# Designing a minibinder for a bacterial peptidase M15B domain-containing protein

Target sequence: MAADLKPLVPEFRKKVEALIANCAKRGIEMRPNEALRDPWRQARLWRQSSAIQEIAVAVEKLQSEGAPYLAGILTAVGPQHGPHVTNSLPGFSWHQWGEACDCFWVVDGHAEWSTTKKINGQNGYQVYAAEAGQLGLDAGGLWSKFKDWPHVQFQTAASPRKLFSVAQIDAKMKERWGTTPPKD

Starting binder sequence: VTDEEVRRVRLYFGFMRLVDELADARERGDADASAELRRALERQARELEDISDDDQDAELAAYRRLADALLR

Here is the predicted structure of the unmutated complex.
């Protein structure tokens, strides 16, 4: 049901757990929806709203920039169909690094999506983003553009690409994830 | 909380993000990004038709109107 937080980077995990607890003290139930996300799942999510030519261009770019492992994953997941949920190629989301988590607001046992509705004078996503900021996390709800209210991340850098080269990302992802997609 | 409720929340946030991204891509004149995002938004809008209406949420209503304008 709730996403497993155990695989998160330890310092980040502690802050996410504190964040959820701090929200709960204010009467706001936030529930992890996704934490660690493997690069095959990332590739599926990226491809599900991408055209065939866009996929081909992305694969070529990953190969030419030194990311044959990630390019191989993007190719291997095959055709997908679904909504647009990410702009990040596999390996280029903090979710693959255990440094991002998405939570949703639960009201009376039901998932809530409104970022403006008030229940007992509060909106759960607004409380969540503010509490995340107080813990030093980067909250997607506080971004100036393209808000992502469920999202919190450990780094203020927008993506791993800000800290690592494409080749470094490829090598780190291969070391972490190997050649066998996780079963889930 | 049910799997369908989680799916709805993800579709809702994805829809809002697509509207914002498409509007931005058009404003900056990025034709390739606009075409990609338009296709994604059209698919997302169809998936949202399968979810119950929430006509009382002013934010969702505003995003639906903006999506309609962007897709014309």
């Amino acid at each position: 049901m709730a996403a497993d937080l155990k695989p998160l980077v330890p310092e980040f995990r502690k802050k996410v757990e504190a964040l959820i607890a701090n929200c709960a003290k204010r009467g706001i139930e936030m529930r992890p929806n996704e934490a660690l996300r493997d690069p095959w799942r990332q590739a599926r999510l990226w491809r599900q709203s991408s055209a065939i030519q866009e996929i081909a261009v992305a694969v070529e770019k990953l190969q030419s920039e030194g990311a044959p492992y990630l390019a191989g994953i993007l190719t291997a997941v095959g055709p997908q169909h679904g909504p647009h949920v990410t702009n990040s190629l596999p390996g280029f989301s903090w979710h693959q690094w255990g440094e991002a988590c998405d939570c949703f607001w639960v009201v009376d046992g039901h998932a809530e999506w409104s970022t403006t509705k008030k229940i007992n004078g509060q909106n759960g996503y607004q409380v969540y983003a503010a509490e995340a900021g107080q813990l030093g996390l980067d909250a997607g709800g506080l971004w100036s553009k393209f808000k992502d209210w469920p999202h919190v991340q450990f780094q203020t850098a927008a993506s791993p690409r800000k800290l690592f080269s494409v080749a470094q990302i490829d090598a780190k992802m291969k070391e972490r994830w190997g050649t066998t997609p996780p079963k889930d | 909380v049910t799997d369908e409720e989680v799916r709805r929340v993800r579709l809702y946030f994805g829809f809002m993000r697509l509207v914002d991204e498409l509007a931005d891509a058009r404003e900056r004149g990025d034709a390739d990004a606009s075409a990609e995002l338009r296709r994604a938004l059209e698919r997302q809008a169809r998936e949202l038709e399968d979810i119950s209406d929430d006509d009382q949420d002013a934010e969702l209503a505003a995003y639906r109107r903006l999506a309609d304008a962007l897709l014309r």

All structures and binding outcomes here are computed predictions, not laboratory measurements.

## Around target E54, H110 and W113

How do the binder edits R39→H and D57→H affect the bound state? Its predicted stability is about the same, so the starting binder remains the working design. H39 gives up the arginine's salt bridge to target E54, while H57 rests against target W113, which the aspartate only grazes. The loss and gain may offset each other.

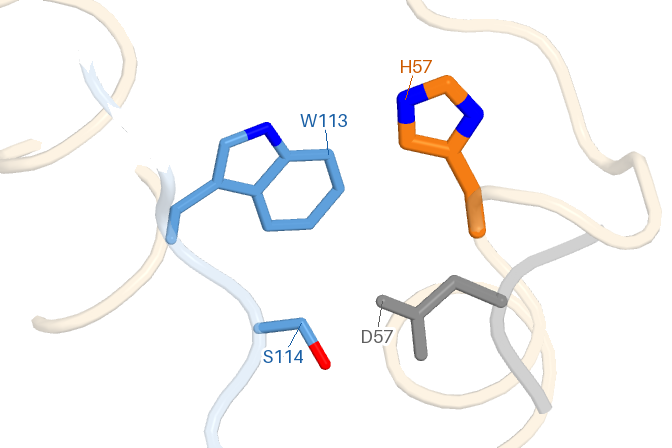
Binder D57→H beside target W113 and S114, with the old side chain gray, the new one orange and target residues blue. In every panel, a dashed line is a polar contact in that particular model; the text goes by what most predictions agree on, which may be fewer bonds.

Are V1→K, R17→L and D20→S together affinity-enhancing, affinity-reducing or affinity-neutral? They are predicted to be strongly affinity-reducing. In the working design, V1 nestles among target R31, F104, V106 and H110, R17 forms a salt bridge with target D148, and D20 lies against target F146. The candidate cannot be placed reliably on the target, so no single edit can be blamed.

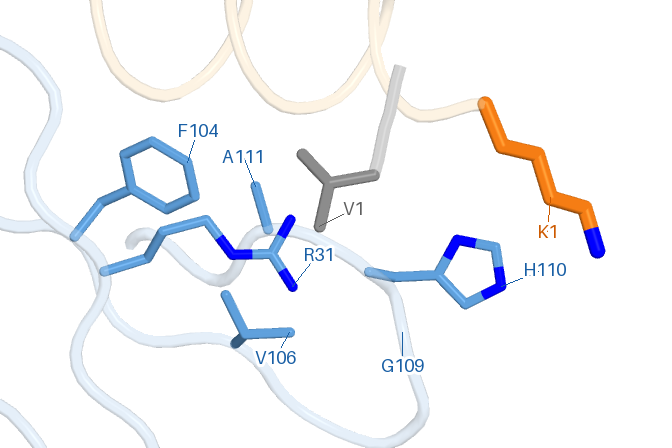
Binder V1→K near target R31, F104, V106 and H110, with the candidate overlaid on the earlier pose.

What happens to affinity with V1→A, E5→H and E47→L? Predicted affinity falls. A1 loses the valine's contacts, including a backbone hydrogen bond to target G109, and binder R17 loses its salt bridge. H5 keeps the hydrogen bond to target H110, and L47 settles against target P83. Alanine may be too small to anchor the binder's N-terminus.

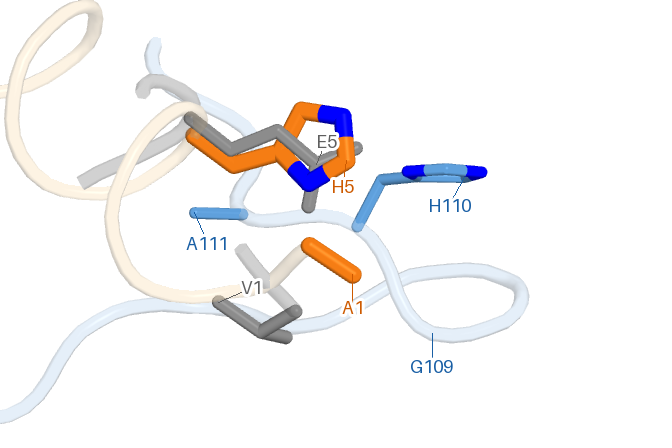
Binder V1→A and E5→H near target G109, H110 and A111, with the old binder overlaid on the new pose.

## Helix 1 beside target N87 and F146

What do E21→M and A61→Q do to the bound state? It is predicted to be stabilised, and this candidate becomes the working design. In helix 1, M21 trades the glutamate's hydrogen bond to target N87 for nonpolar contact with it, and still touches target F146. A flexible, uncharged side chain plausibly suits that aromatic neighbour. Position 61 makes no lasting target contact either way, though its contribution cannot be excluded.

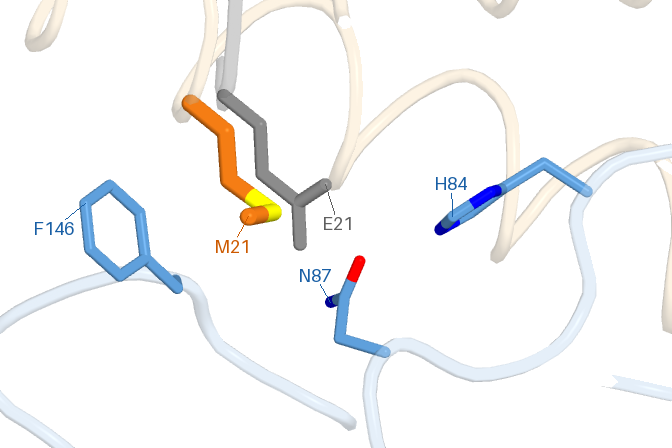
Binder E21→M beside target H84, N87 and F146.

Do L18→D and D20→N enhance affinity, reduce it or leave it alone? They reduce it in the prediction. L18 leans on target H84, whereas D18 hydrogen-bonds to target H84 and N87. N20 mostly withdraws from target F146. The new hydrogen bonds may not repay the cost of shielding a charge from water.

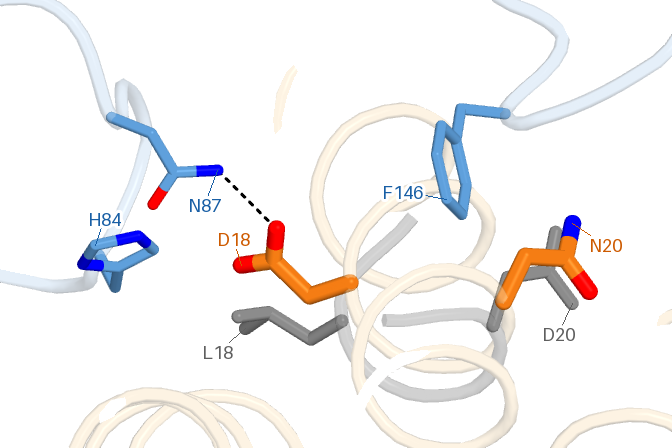
Binder L18→D and D20→N near target H84, N87 and F146.

How does affinity respond to R17→Y and D24→W? It is expected to fall. R17 runs along target F146, K147 and D148 and hydrogen-bonds to the F146 backbone; Y17 touches only F146 and N87, hydrogen-bonding to the latter. W24 stays against target F146 but cannot replace the aspartate's salt bridge to target K145. Aromatic bulk seems a poor exchange for these polar links.

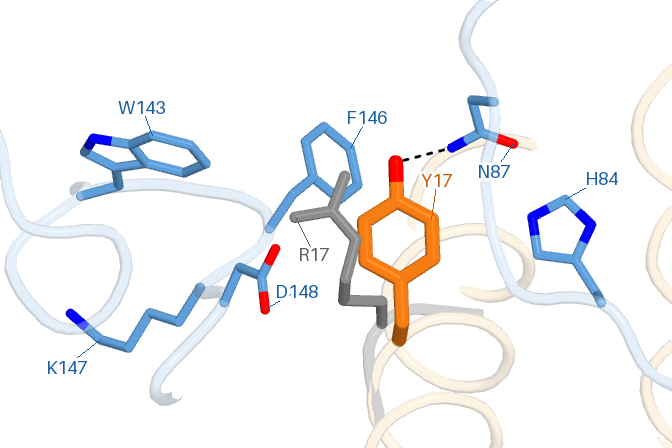
Binder R17→Y among target N87, F146, K147 and D148.

How does the bound state fare with Y12→A, R17→Q and M21→Q? It is modelled as destabilised. A12 still touches target W113, but has no ring to offer. Q17 leaves target F146 and hydrogen-bonds to target D148 and the K147 backbone, while Q21 restores a hydrogen bond to target N87. Lost nonpolar surface at binder positions 12 and 21 is a possible cause.

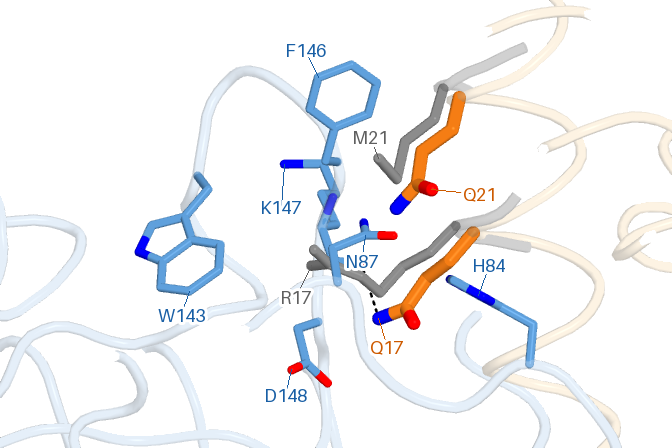
Binder R17→Q and M21→Q near target N87, F146, K147 and D148.

## The target's W113 pocket and its surroundings

Which way do F13→Y, L18→A and E59→F push affinity? They are predicted to reduce it sharply. F13 sits in a pocket of target W113, T115, Y125, W149 and P150; Y13 stays there and adds a hydrogen bond to the W113 backbone. A18 no longer reaches target H84. In helix 3, F59 touches target T116 but forfeits the glutamate's hydrogen bonds to target T115. Any of these could contribute.

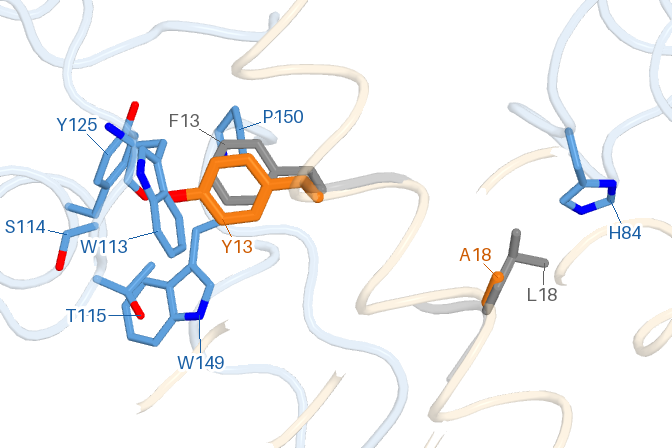
Binder F13→Y and L18→A with target H84, W113, Y125, W149 and P150.

What becomes of affinity with E5→S, F13→Y and A40→M? Computed affinity drops steeply. S5 swaps the hydrogen bond to target H110 for one to the target's A111 backbone, and M40 reaches target H84, which alanine only brushes. Y13 again bonds to the target's W113 backbone, but here loses Y125 and W149. Both Y13 candidates fare very poorly, suggesting that this largely nonpolar pocket dislikes a hydroxyl, though neither isolates that edit.

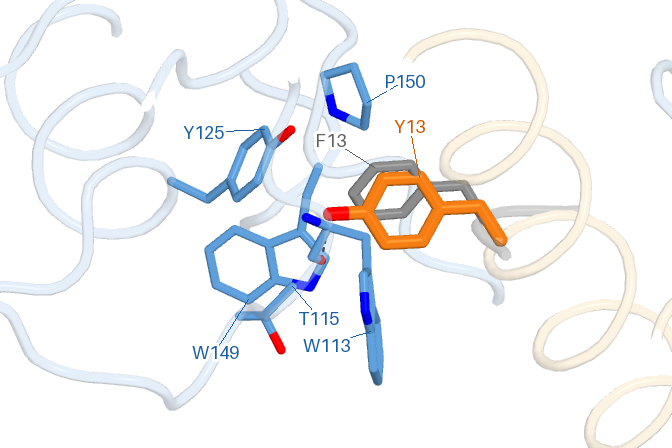
Binder F13→Y among target W113, T115, Y125, W149 and P150.

## Helix 2 and the N-terminal end of helix 1

What is the impact of R10→N, R43→Q and D55→L on the bound state? It is essentially unaltered in the prediction, and the working design stays. R10 forms a salt bridge with target E34 but sits near the like charges of target R37 and R41; N10 sheds both effects and hydrogen-bonds to target N33. Q43 moves the arginine's hydrogen bond from the backbone of target S49 to that of G82. Position 55 stays off the interface. These look like even trades.

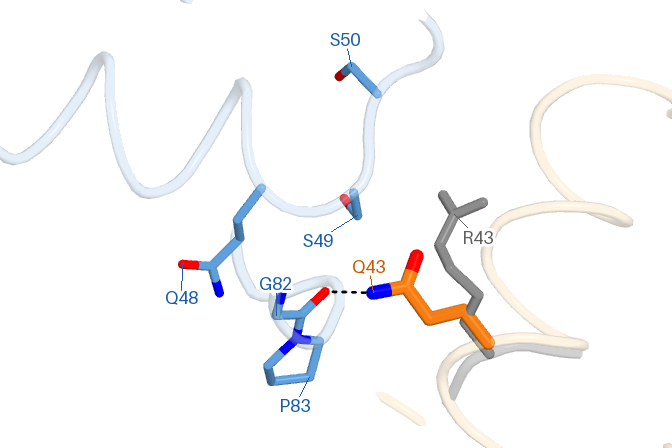
Binder R43→Q near target Q48, S49, G82 and P83.

How would you categorise the effect of E5→T and E36→K on affinity? The pair is predicted to be affinity-reducing. T5 touches target H110 and A111 but lacks the glutamate's hydrogen bond to H110, which may explain the decline. K36 removes a like-charge pairing with target E54, yet only lies against it without forming a salt bridge.

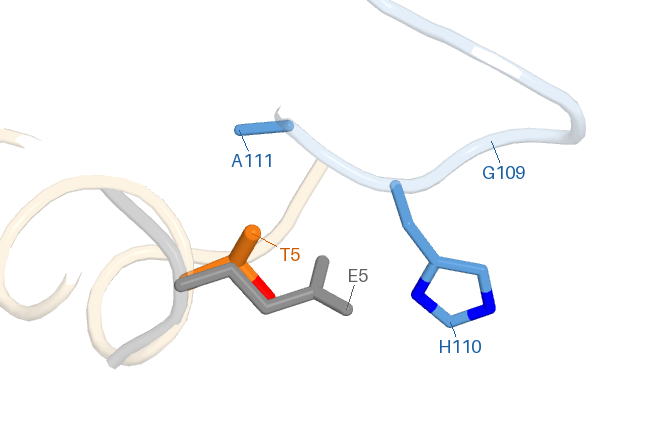
Binder E5→T beside target G109, H110 and A111.

Where does affinity go with M16→F and Q44→F? Predicted affinity holds roughly steady, so neither edit is kept. M16 only skims target T115, while F16 meets target W113. F44 retains contact with target P83 and H84 but loses the glutamine's hydrogen bond to the H84 backbone. The added rings bring no clear net benefit.

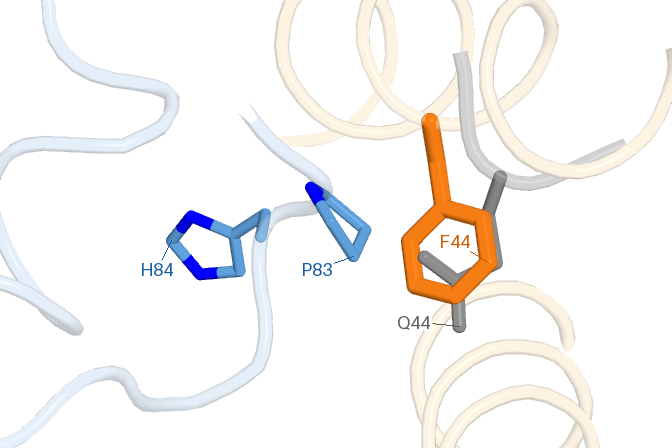
Binder Q44→F beside target P83 and H84.

How is the bound state affected by E5→T and L11→Y? It is predicted to be greatly destabilised. T5 now loses target H110 altogether and touches only A111. L11 rests on target P83, whereas Y11 finds no stable partner. Threonine may be too short, and tyrosine may fit poorly where leucine covers the proline.

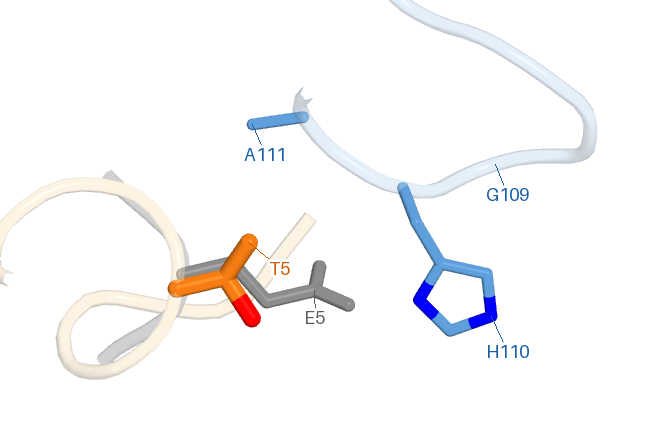
Binder E5→T near target G109, H110 and A111.

## The flanks at target F146, S49 and E54

Are R10→Q, R17→Q and E36→V enhancing, reducing or neutral for affinity? They are predicted to be affinity-enhancing, and all pass into the working design. Q10 gives up the salt bridge to target E34 but escapes the charges of target R37 and R41. V36 touches target E54 without opposing its charge. Q17 keeps the arginine's hydrogen bond to the target's F146 backbone and adds one to N87. Less repulsion may help, but earlier candidates with N10, Q17 or K36 show no gain, so the credit belongs to the combination.

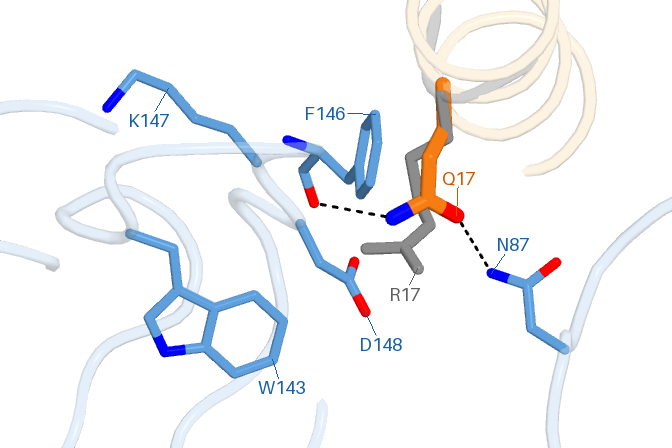
Binder R17→Q among target N87, F146, K147 and D148.

What happens to affinity when E27→A and A40→K are introduced? Predicted affinity rises, and this candidate becomes the working design. In helix 2, K40 reaches target S49 where alanine has no consistent contact, and binder R43 gains a hydrogen bond to the target's Q48 backbone. Position 27 stays clear of the target. Lysine's reach may help, though length alone is no guarantee, as the M40 candidate shows.

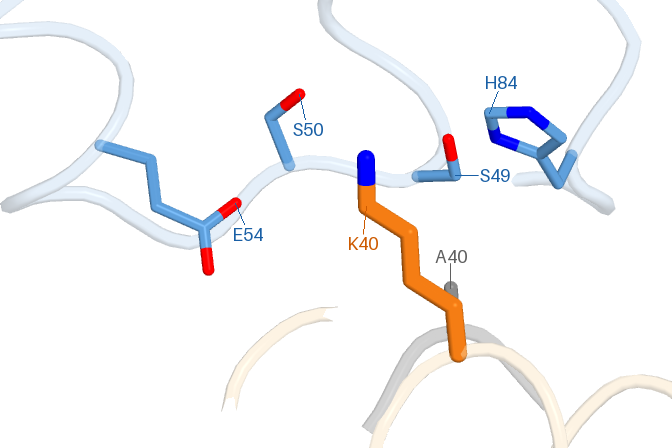
Binder A40→K near target S49, S50, E54 and H84.

## The whole interface

The best design overall carries R10→Q, R17→Q, E21→M, E27→A, E36→V, A40→K and A61→Q. It is predicted to bind far better than the starting binder, with a confidently modelled interface.

Final binder sequence: VTDEEVRRVQLYFGFMQLVDMLADARARGDADASAVLRRKLERQARELEDISDDDQDAELQAYRRLADALLR

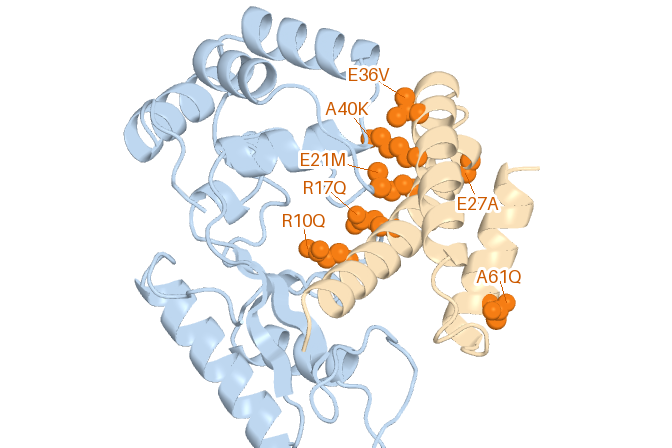
The final complex, with the target pale blue, the binder pale orange and side chains that differ from the start as orange spheres.

What does this target want from a binder? With the caution that every candidate combines edits, the predictions favor a nonpolar core: binder F13 in the target's W113 pocket, V9 and Y12 against W113, V1 and V6 against F104, L11 on P83, L18 on H84 and M21 beside F146.

Around that core, they favor polar side chains that reach their partners: binder E5 to target H110, Q17 to N87 and the F146 backbone, D24 to K145, and E59 to T115. They also lean toward uncharged residues at binder positions 10 and 36, and lysine at 40.

They argue against tyrosine at binder positions 11 or 13, a charged or tiny residue at 1 or 18, and short side chains at 5. An extra hydrogen bond or a larger ring does not by itself ensure better predicted binding.